A nanobody against a loop-rich site on a bacterial DUF438 domain-containing protein

The site on this bacterial DUF438 domain-containing protein posed the problem of gripping a surface made largely of loops and polar side chains. A binder had to compensate for stripping water from those groups, with little hydrophobic surface to help. Nothing was measured in the laboratory; every structure and outcome described here was computed.

The target sequence was: MSEFIDNEGRIILPTGSLSVSELVSLLNTIPIEVTFVDAQDTVRYFSQAKDRVFTRTRAIIGRKVQQCHPPASVPLVQKILDDFRSGARDSAAFWITHKQKFVHIEYFALRNEQGGYLGTLEVTQDLTERKKLEGERRLDGP

The starting nanobody was: QVQLQESGGGLVQPGGSLRLSCAASGTSSISRAVGWYRQAPGKERELVASILADDTTYYAESVEGRFTISRDNVKNTLYLQMNSLKPEDTAMYYCRDIYRGSWGQGTQVTVSS

Modelled complex:
Amino acid sequence: MSEFIDNEGRIILPTGSLSVSELVSLLNTIPIEVTFVDAQDTVRYFSQAKDRVFTRTRAIIGRKVQQCHPPASVPLVQKILDDFRSGARDSAAFWITHKQKFVHIEYFALRNEQGGYLGTLEVTQDLTERKKLEGERRLDGP
Amino acid sequence: QVQLQESGGGLVQPGGSLRLSCAASGTSSISRAVGWYRQAPGKERELVASILADDTTYYAESVEGRFTISRDNVKNTLYLQMNSLKPEDTAMYYCRDIYRGSWGQGTQVTVSS
């Protein structure tokens, strides 16, 4: 039995616990696409969000993230990873128009409580509809 | 409340040396990943040097070979030894817990003949 898994098979976290099924559903339900690259630049995980902006297949799992980018982009990706590893920056963001959608992409350095680099999280969001919101719509709305 | 306090800045001639100190208190610790950053007028804040919990160090290319980051866990103090200083090293220097502590007021380093 792992020290991070309880007797019911739940993952023990600082603020609670989740079953694997709950964690998978949580990650696939939030309206963002995540990709996790570990500290050795290896792609380890991506979420299967509904209506993804960018197609992903399991073929990328276990590859170096540099191998998943066009050659012209590799120096820029490498710079971001090096900056995250050294602490030069903790995030990098950009946004584009892709197939008539406003797509926001942000990379985050993930760190443990010692400041050690755990890897990089890519977060992709289709903000086309959300950037149009104005005013309020409250829970007890019309 | 200030958790990291920088000191040791000053005016120095090109080729000179300075030693910056950063005292940690409160929730900040120099035994974790910590770094020195600088900001010159009109420029973005940039990493100068960092030291990780396992003592792995990183240096900006512009200072490698001239600056040395170190720490004293007994005194809970981070140091930056700056040698062969150049006018382009003129900036406000900050220390920071890389896990994202607050920024202090910094210490000014001015390299001018």

Residues were numbered sequentially along each chain, not by an antibody scheme. All replacements were in the nanobody, and each variant was compared with the reference, the best design up to that point.

In the starting model, CDR1 residues Arg32 and Ala33 met the target's Gln114 and Gly115. Framework residues Tyr37 and Leu47, with Ser50 and Tyr58 of CDR2, covered the target's helix end and loop from Arg85 to Ala88. Ile98 and Tyr99 of CDR3 lay against its strand residue Arg111.

Predicted binding after Ser50Ile, Ala53Gly and Tyr58Ile, all in CDR2, was much weaker. No reliable pose emerged. Ser50 had hydrogen-bonded to the backbone of the target's Ser86, which an isoleucine side chain cannot do, and Tyr58 had rested on the target's Arg85 and Ser86. Either change could have mattered.

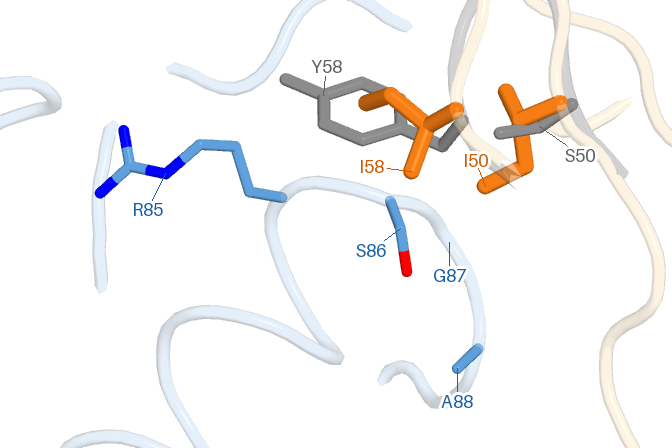
Tyr58Ile and Ser50Ile are laid onto the earlier pose near the target's Arg85 to Ala88, with old side chains gray, new ones orange and target residues blue. The close-ups each come from a single predicted structure, whose polar contacts are dashed; some don't hold up in repeat predictions, and the text doesn't count them.

The computed effect of Tyr58Phe, Ile98Lys and Tyr99Trp was strongly negative, and the complex could not be placed with confidence. Lysine at 98 would have put a positive charge where isoleucine had touched the target's Arg111, although the other two replacements prevented a clear attribution.

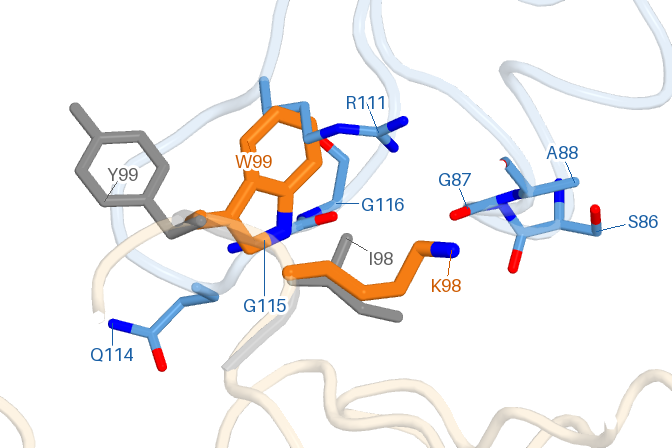
Tyr99Trp and Ile98Lys are overlaid on the earlier pose near the target's Gly87, Arg111 and Gln114.

My reading of Leu52Met, Tyr58Ile and Ile98Leu was a large predicted loss of affinity. The pose was again uncertain. Leu52 in CDR2 had only grazed the target's Arg85, so losing the ring at 58 or reshaping the side chain at 98 seemed likelier causes.

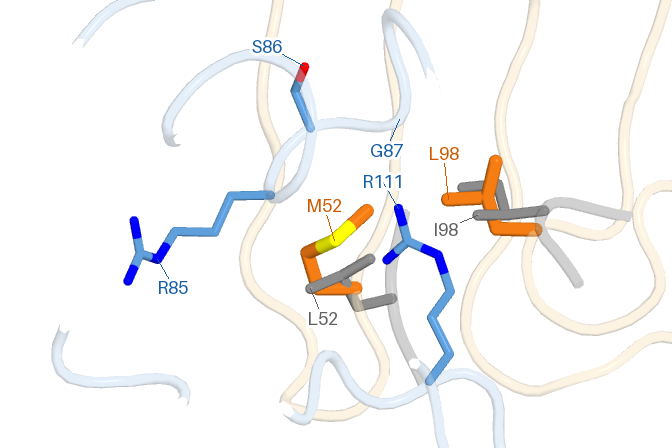
Ile98Leu and Leu52Met are shown with the target's Arg85, Ser86 and Arg111.

The Ser50Leu, Ala53Leu and Ile98Trp variant showed greatly reduced binding in the prediction. All three added bulk, and leucine at 50 removed the hydroxyl that had bonded to the target's Ser86. Crowding was plausible, but there was no dependable pose to confirm it.

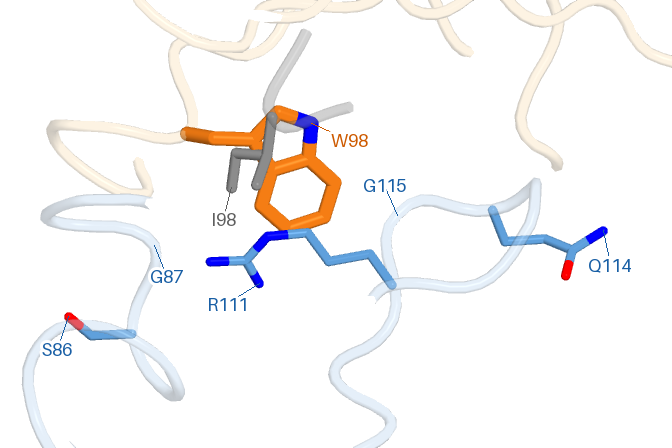
Ile98Trp appears beside the target's Gly87, Arg111 and Gly115.

After Ala53Val and Tyr58Phe, modelled binding was far weaker. Modest as both changes were, the pose became unreliable. Either the Tyr58 hydroxyl mattered, or CDR2 tolerated valine poorly where Ala53 had just brushed the target's Gln114.

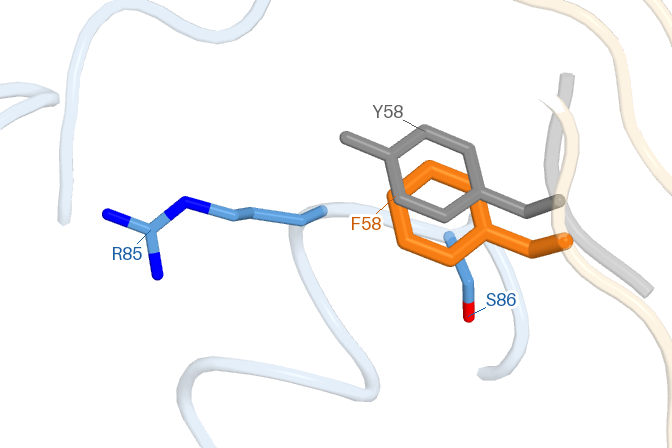
Tyr58Phe is drawn with the target's Arg85 and Ser86.

The predicted effect of Ser29Asp and Tyr99Lys was roughly neutral, and neither was kept. Position 29 in CDR1 made no lasting contact. Whereas Tyr99 had lain along the target's Arg111, Asn112 and Glu113, lysine hydrogen-bonded to the backbone of the first two and touched the target's Gly115. Ala53 gained contact with the target's Gln114, but Ala33 lost its backbone bond to that residue, so gains and losses may have cancelled.

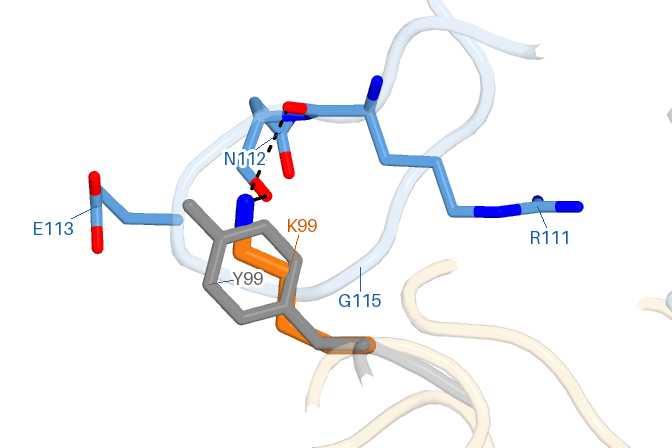
Tyr99Lys is shown among the target's Arg111, Asn112, Glu113 and Gly115.

I read Leu52Asp, Tyr58Met and Tyr99Arg as probably a large loss in computed affinity. No trustworthy pose remained. The variant added charges at 52 and 99 and removed the ring that had covered the target's Arg85 and Ser86, and these effects could not be separated.

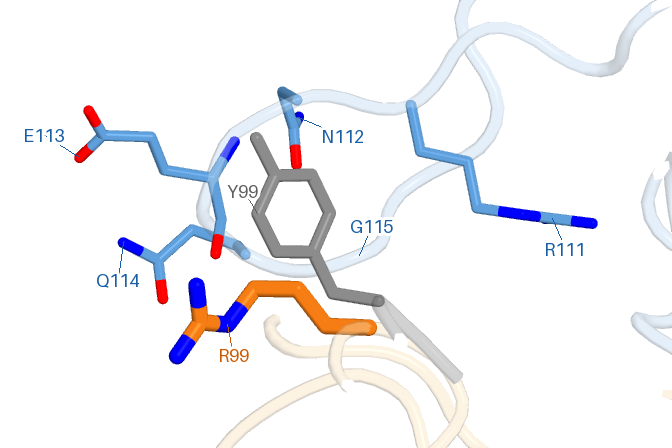
Tyr99Arg is shown near the target's Arg111 to Gly115.

The Ile30Val, Leu52Phe and Tyr99Arg variant also showed much poorer predicted binding, without a settled pose. Ile30 in CDR1 had made no stable contact and Leu52 very little. Suspicion fell on arginine at 99, whose broad charged group might have fitted badly beside the target's Arg111.

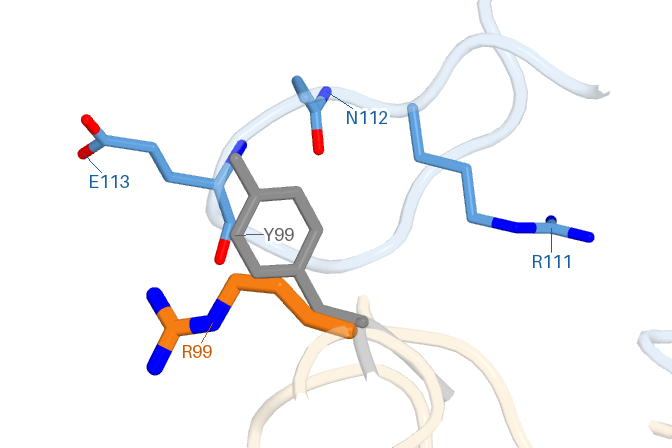
Tyr99Arg is laid onto the earlier pose by the target's Arg111, Asn112 and Glu113.

Binding after Arg32Thr, Ser50Ala and Ala53Ser was predicted to be much weaker. The complex was poorly defined. Threonine shortened the side chain that had reached the target's Gln114, while alanine at 50 removed the hydrogen bond to its Ser86 without adding bulk.

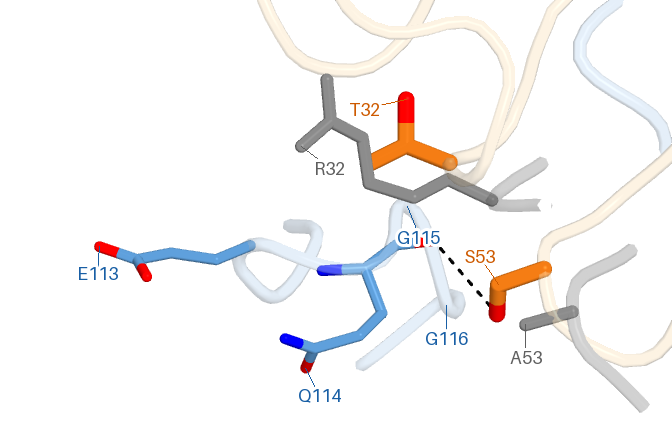
Arg32Thr and Ala53Ser appear with the target's Glu113 to Gly116.

The modelled effect of Ala33Gly and Leu52Ile was about neutral, so the reference stood. Glycine lost the contact with the target's Gly115 but kept the bond to its Gln114, which needed only backbone atoms. Isoleucine at 52 traded a faint touch on the target's Arg85 for one on its Gly115.

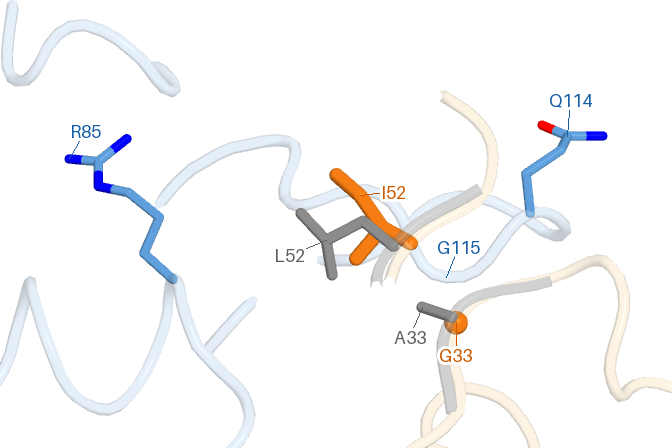
Ala33Gly and Leu52Ile are drawn with the target's Arg85, Gln114 and Gly115.

For Ala33Lys, Ile98Leu and Tyr99Phe, my reading was a steep fall in expected affinity. No credible pose was found. Ala33 had sat backbone to backbone with the target's Gln114, perhaps leaving no room for lysine, though both CDR3 contacts with the target's Arg111 were altered too.

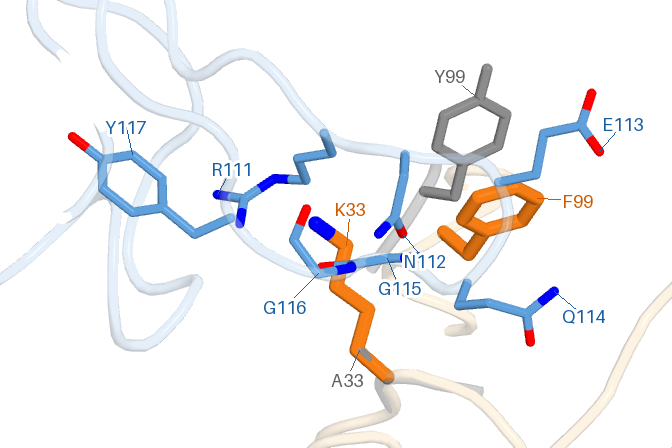
Tyr99Phe and Ala33Lys are overlaid on the earlier pose along the target's Arg111 to Tyr117.

The Tyr58His and Tyr99Leu variant showed reduced binding in the model, though the drop was less severe than the earlier losses. Its pose was still uncertain. Both tyrosines gave way to smaller side chains, which may have covered less of the target around Arg85 and Arg111.

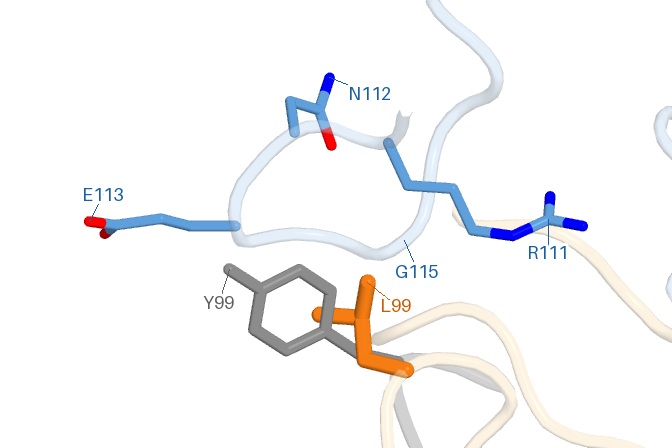
Tyr99Leu is shown with the target's Arg111, Asn112, Glu113 and Gly115.

Predicted binding after Ser31Tyr, Asp55Gly and Tyr99Lys was stronger, and this variant became the reference. Lysine hydrogen-bonded to the backbone of the target's Arg111 and lay against that residue and Asn112, while Ile98 gained contact with the target's Gly87. Neither position 31 in CDR1 nor 55 in CDR2 touched the target consistently. Since Tyr99Lys had appeared in a neutral variant, they may have helped indirectly through loop shape.

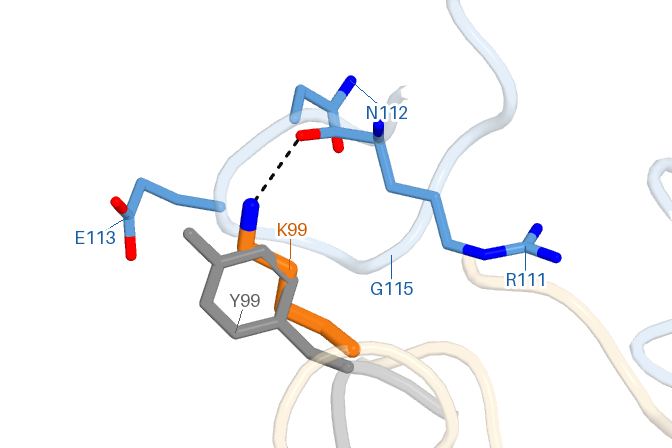
Tyr99Lys is drawn beside the target's Arg111, Asn112, Glu113 and Gly115.

The computed effect of Ser50Leu and Lys99Tyr was strongly negative, with no convincing pose. The variant gave up side-chain hydrogen bonds to the target's backbone at both Ser86 and Arg111. Tyrosine at 99 had been tolerated in the starting design, which pointed more towards leucine at 50.

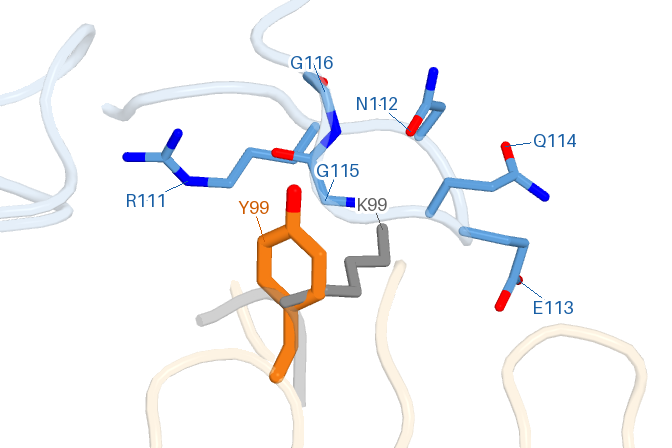
Lys99Tyr is shown near the target's Arg111 to Gly116.

I took Tyr58Gly, Arg96His and Ile98Asp to be a large predicted loss of affinity. The pose could not be trusted. In the reference, Arg96 of CDR3 formed a salt bridge with the target's Asp90, which a shorter, mostly neutral histidine was unlikely to maintain. The packing side chains at 58 and 98 were lost as well.

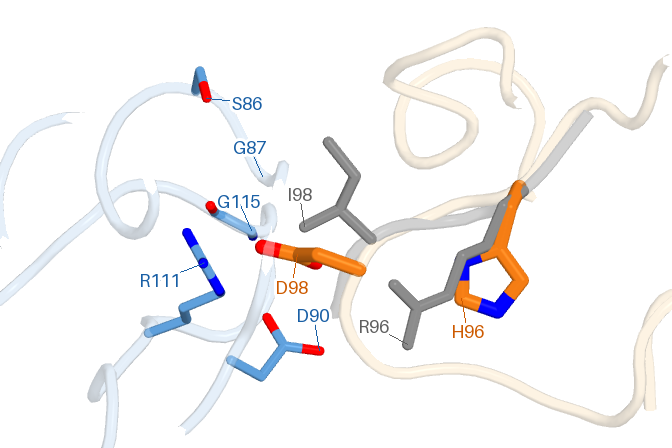
Ile98Asp and Arg96His are laid onto the earlier pose near the target's Gly87, Asp90 and Arg111.

The Ser50Asn, Tyr58Arg and Arg96His variant showed sharply reduced modelled binding and no firm pose. Besides removing the salt-bridge partner of the target's Asp90, it brought a positive charge close to the target's Arg85. Asparagine, although polar, may not have reproduced the short hydrogen-bonding reach of Ser50.

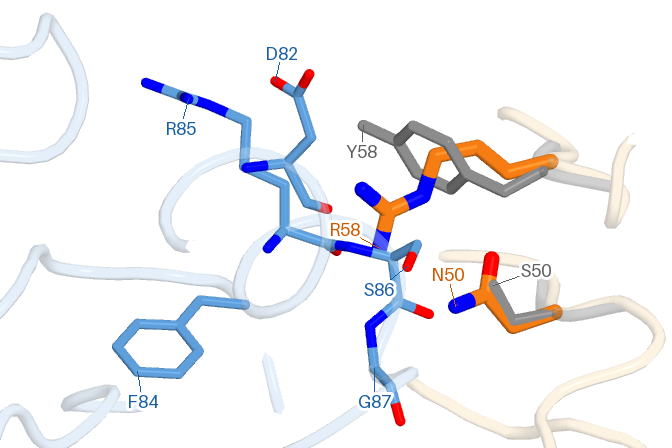
Tyr58Arg and Ser50Asn are overlaid on the earlier pose by the target's Asp82, Arg85 and Ser86.

Binding after Arg32Lys and Leu52Phe was predicted to be stronger, and both were carried into a new reference. Phenylalanine packed against the target's Ser86 and Gly115, spanning the two halves of the site where leucine had only skimmed its Arg85. Arg32 had by then bonded to the backbone of the target's Glu113; lysine instead rested on its Gln114. Lys99 gained contact with the target's Glu113, while Ala33 lost its backbone bond and Ile98 its touch on the target's Gly87. The ring plausibly helped, but it was not tested alone and had earlier featured in a large loss alongside Ile30Val and Tyr99Arg.

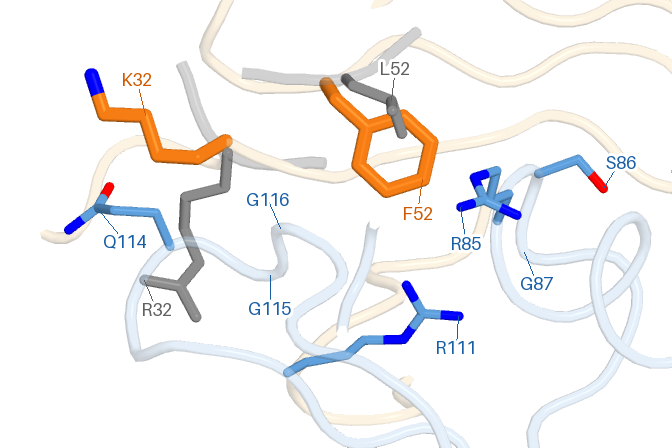
Leu52Phe and Arg32Lys are shown with the target's Arg85, Ser86, Gln114 and Gly115.

The predicted effect of Ser29Asp, Thr57Ile and Lys99Thr was positive, and all three were retained. Threonine kept only the contact with the target's Gly115, giving up lysine's bonds to the backbone of the target's Arg111 and Asn112 and its packing on Glu113. Neither position 29 nor position 57 in CDR2 engaged the target steadily. The contacts did not explain this gain.

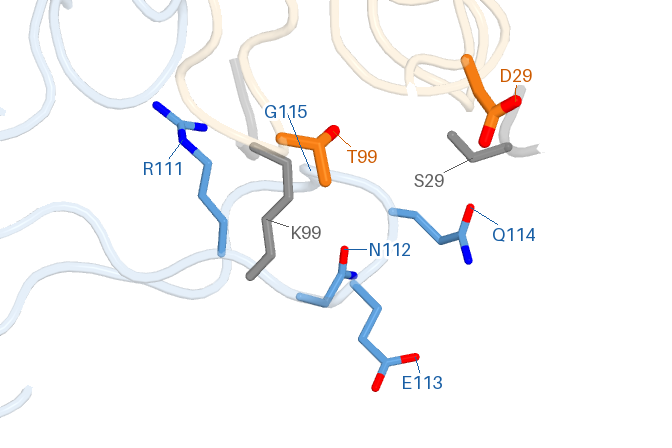
Lys99Thr and Ser29Asp are drawn with the target's Arg111 to Gly115.

That variant was the best overall, carrying Ser29Asp, Ser31Tyr, Arg32Lys, Leu52Phe, Asp55Gly, Thr57Ile and Tyr99Thr relative to the start. Its predicted binding was far better than that of the starting design, although the modelled interface was only moderately certain.

Its sequence was: QVQLQESGGGLVQPGGSLRLSCAASGTSDIYKAVGWYRQAPGKERELVASIFADGTIYYAESVEGRFTISRDNVKNTLYLQMNSLKPEDTAMYYCRDITRGSWGQGTQVTVSS

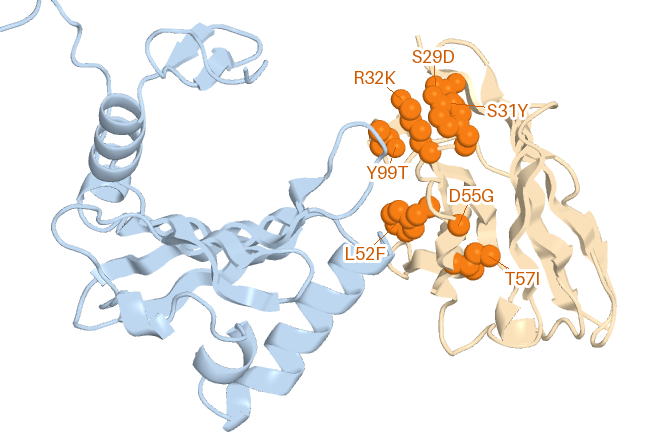
The whole final complex is shown with the target pale blue, the binder pale orange and side chains that differ from the start as orange spheres.

Taken together, the predictions favored hydrogen bonds from the binder's Ser50 and Tyr37 to the target's backbone at Ser86 and Gly87, with Leu47 and Tyr58 packed around them. They favored Ile98 against the target's Arg111 and Arg96 paired with its Asp90. Facing the target's Gln114 and Gly115, the preferred arrangement was a long side chain at 32, a small one at 33 and phenylalanine at 52 reaching across to the target's Ser86. At 99, threonine or lysine accompanied the gains, and hydrogen bonds from that position appeared dispensable.

The changes to avoid were arginine at 99, bulk at 33, and replacement of Ser50, Ala53, Tyr58, Arg96 or Ile98, each of which occurred only in variants predicted to bind worse. Because replacements always came in groups, these preferences remained inferences rather than proven requirements of any single position.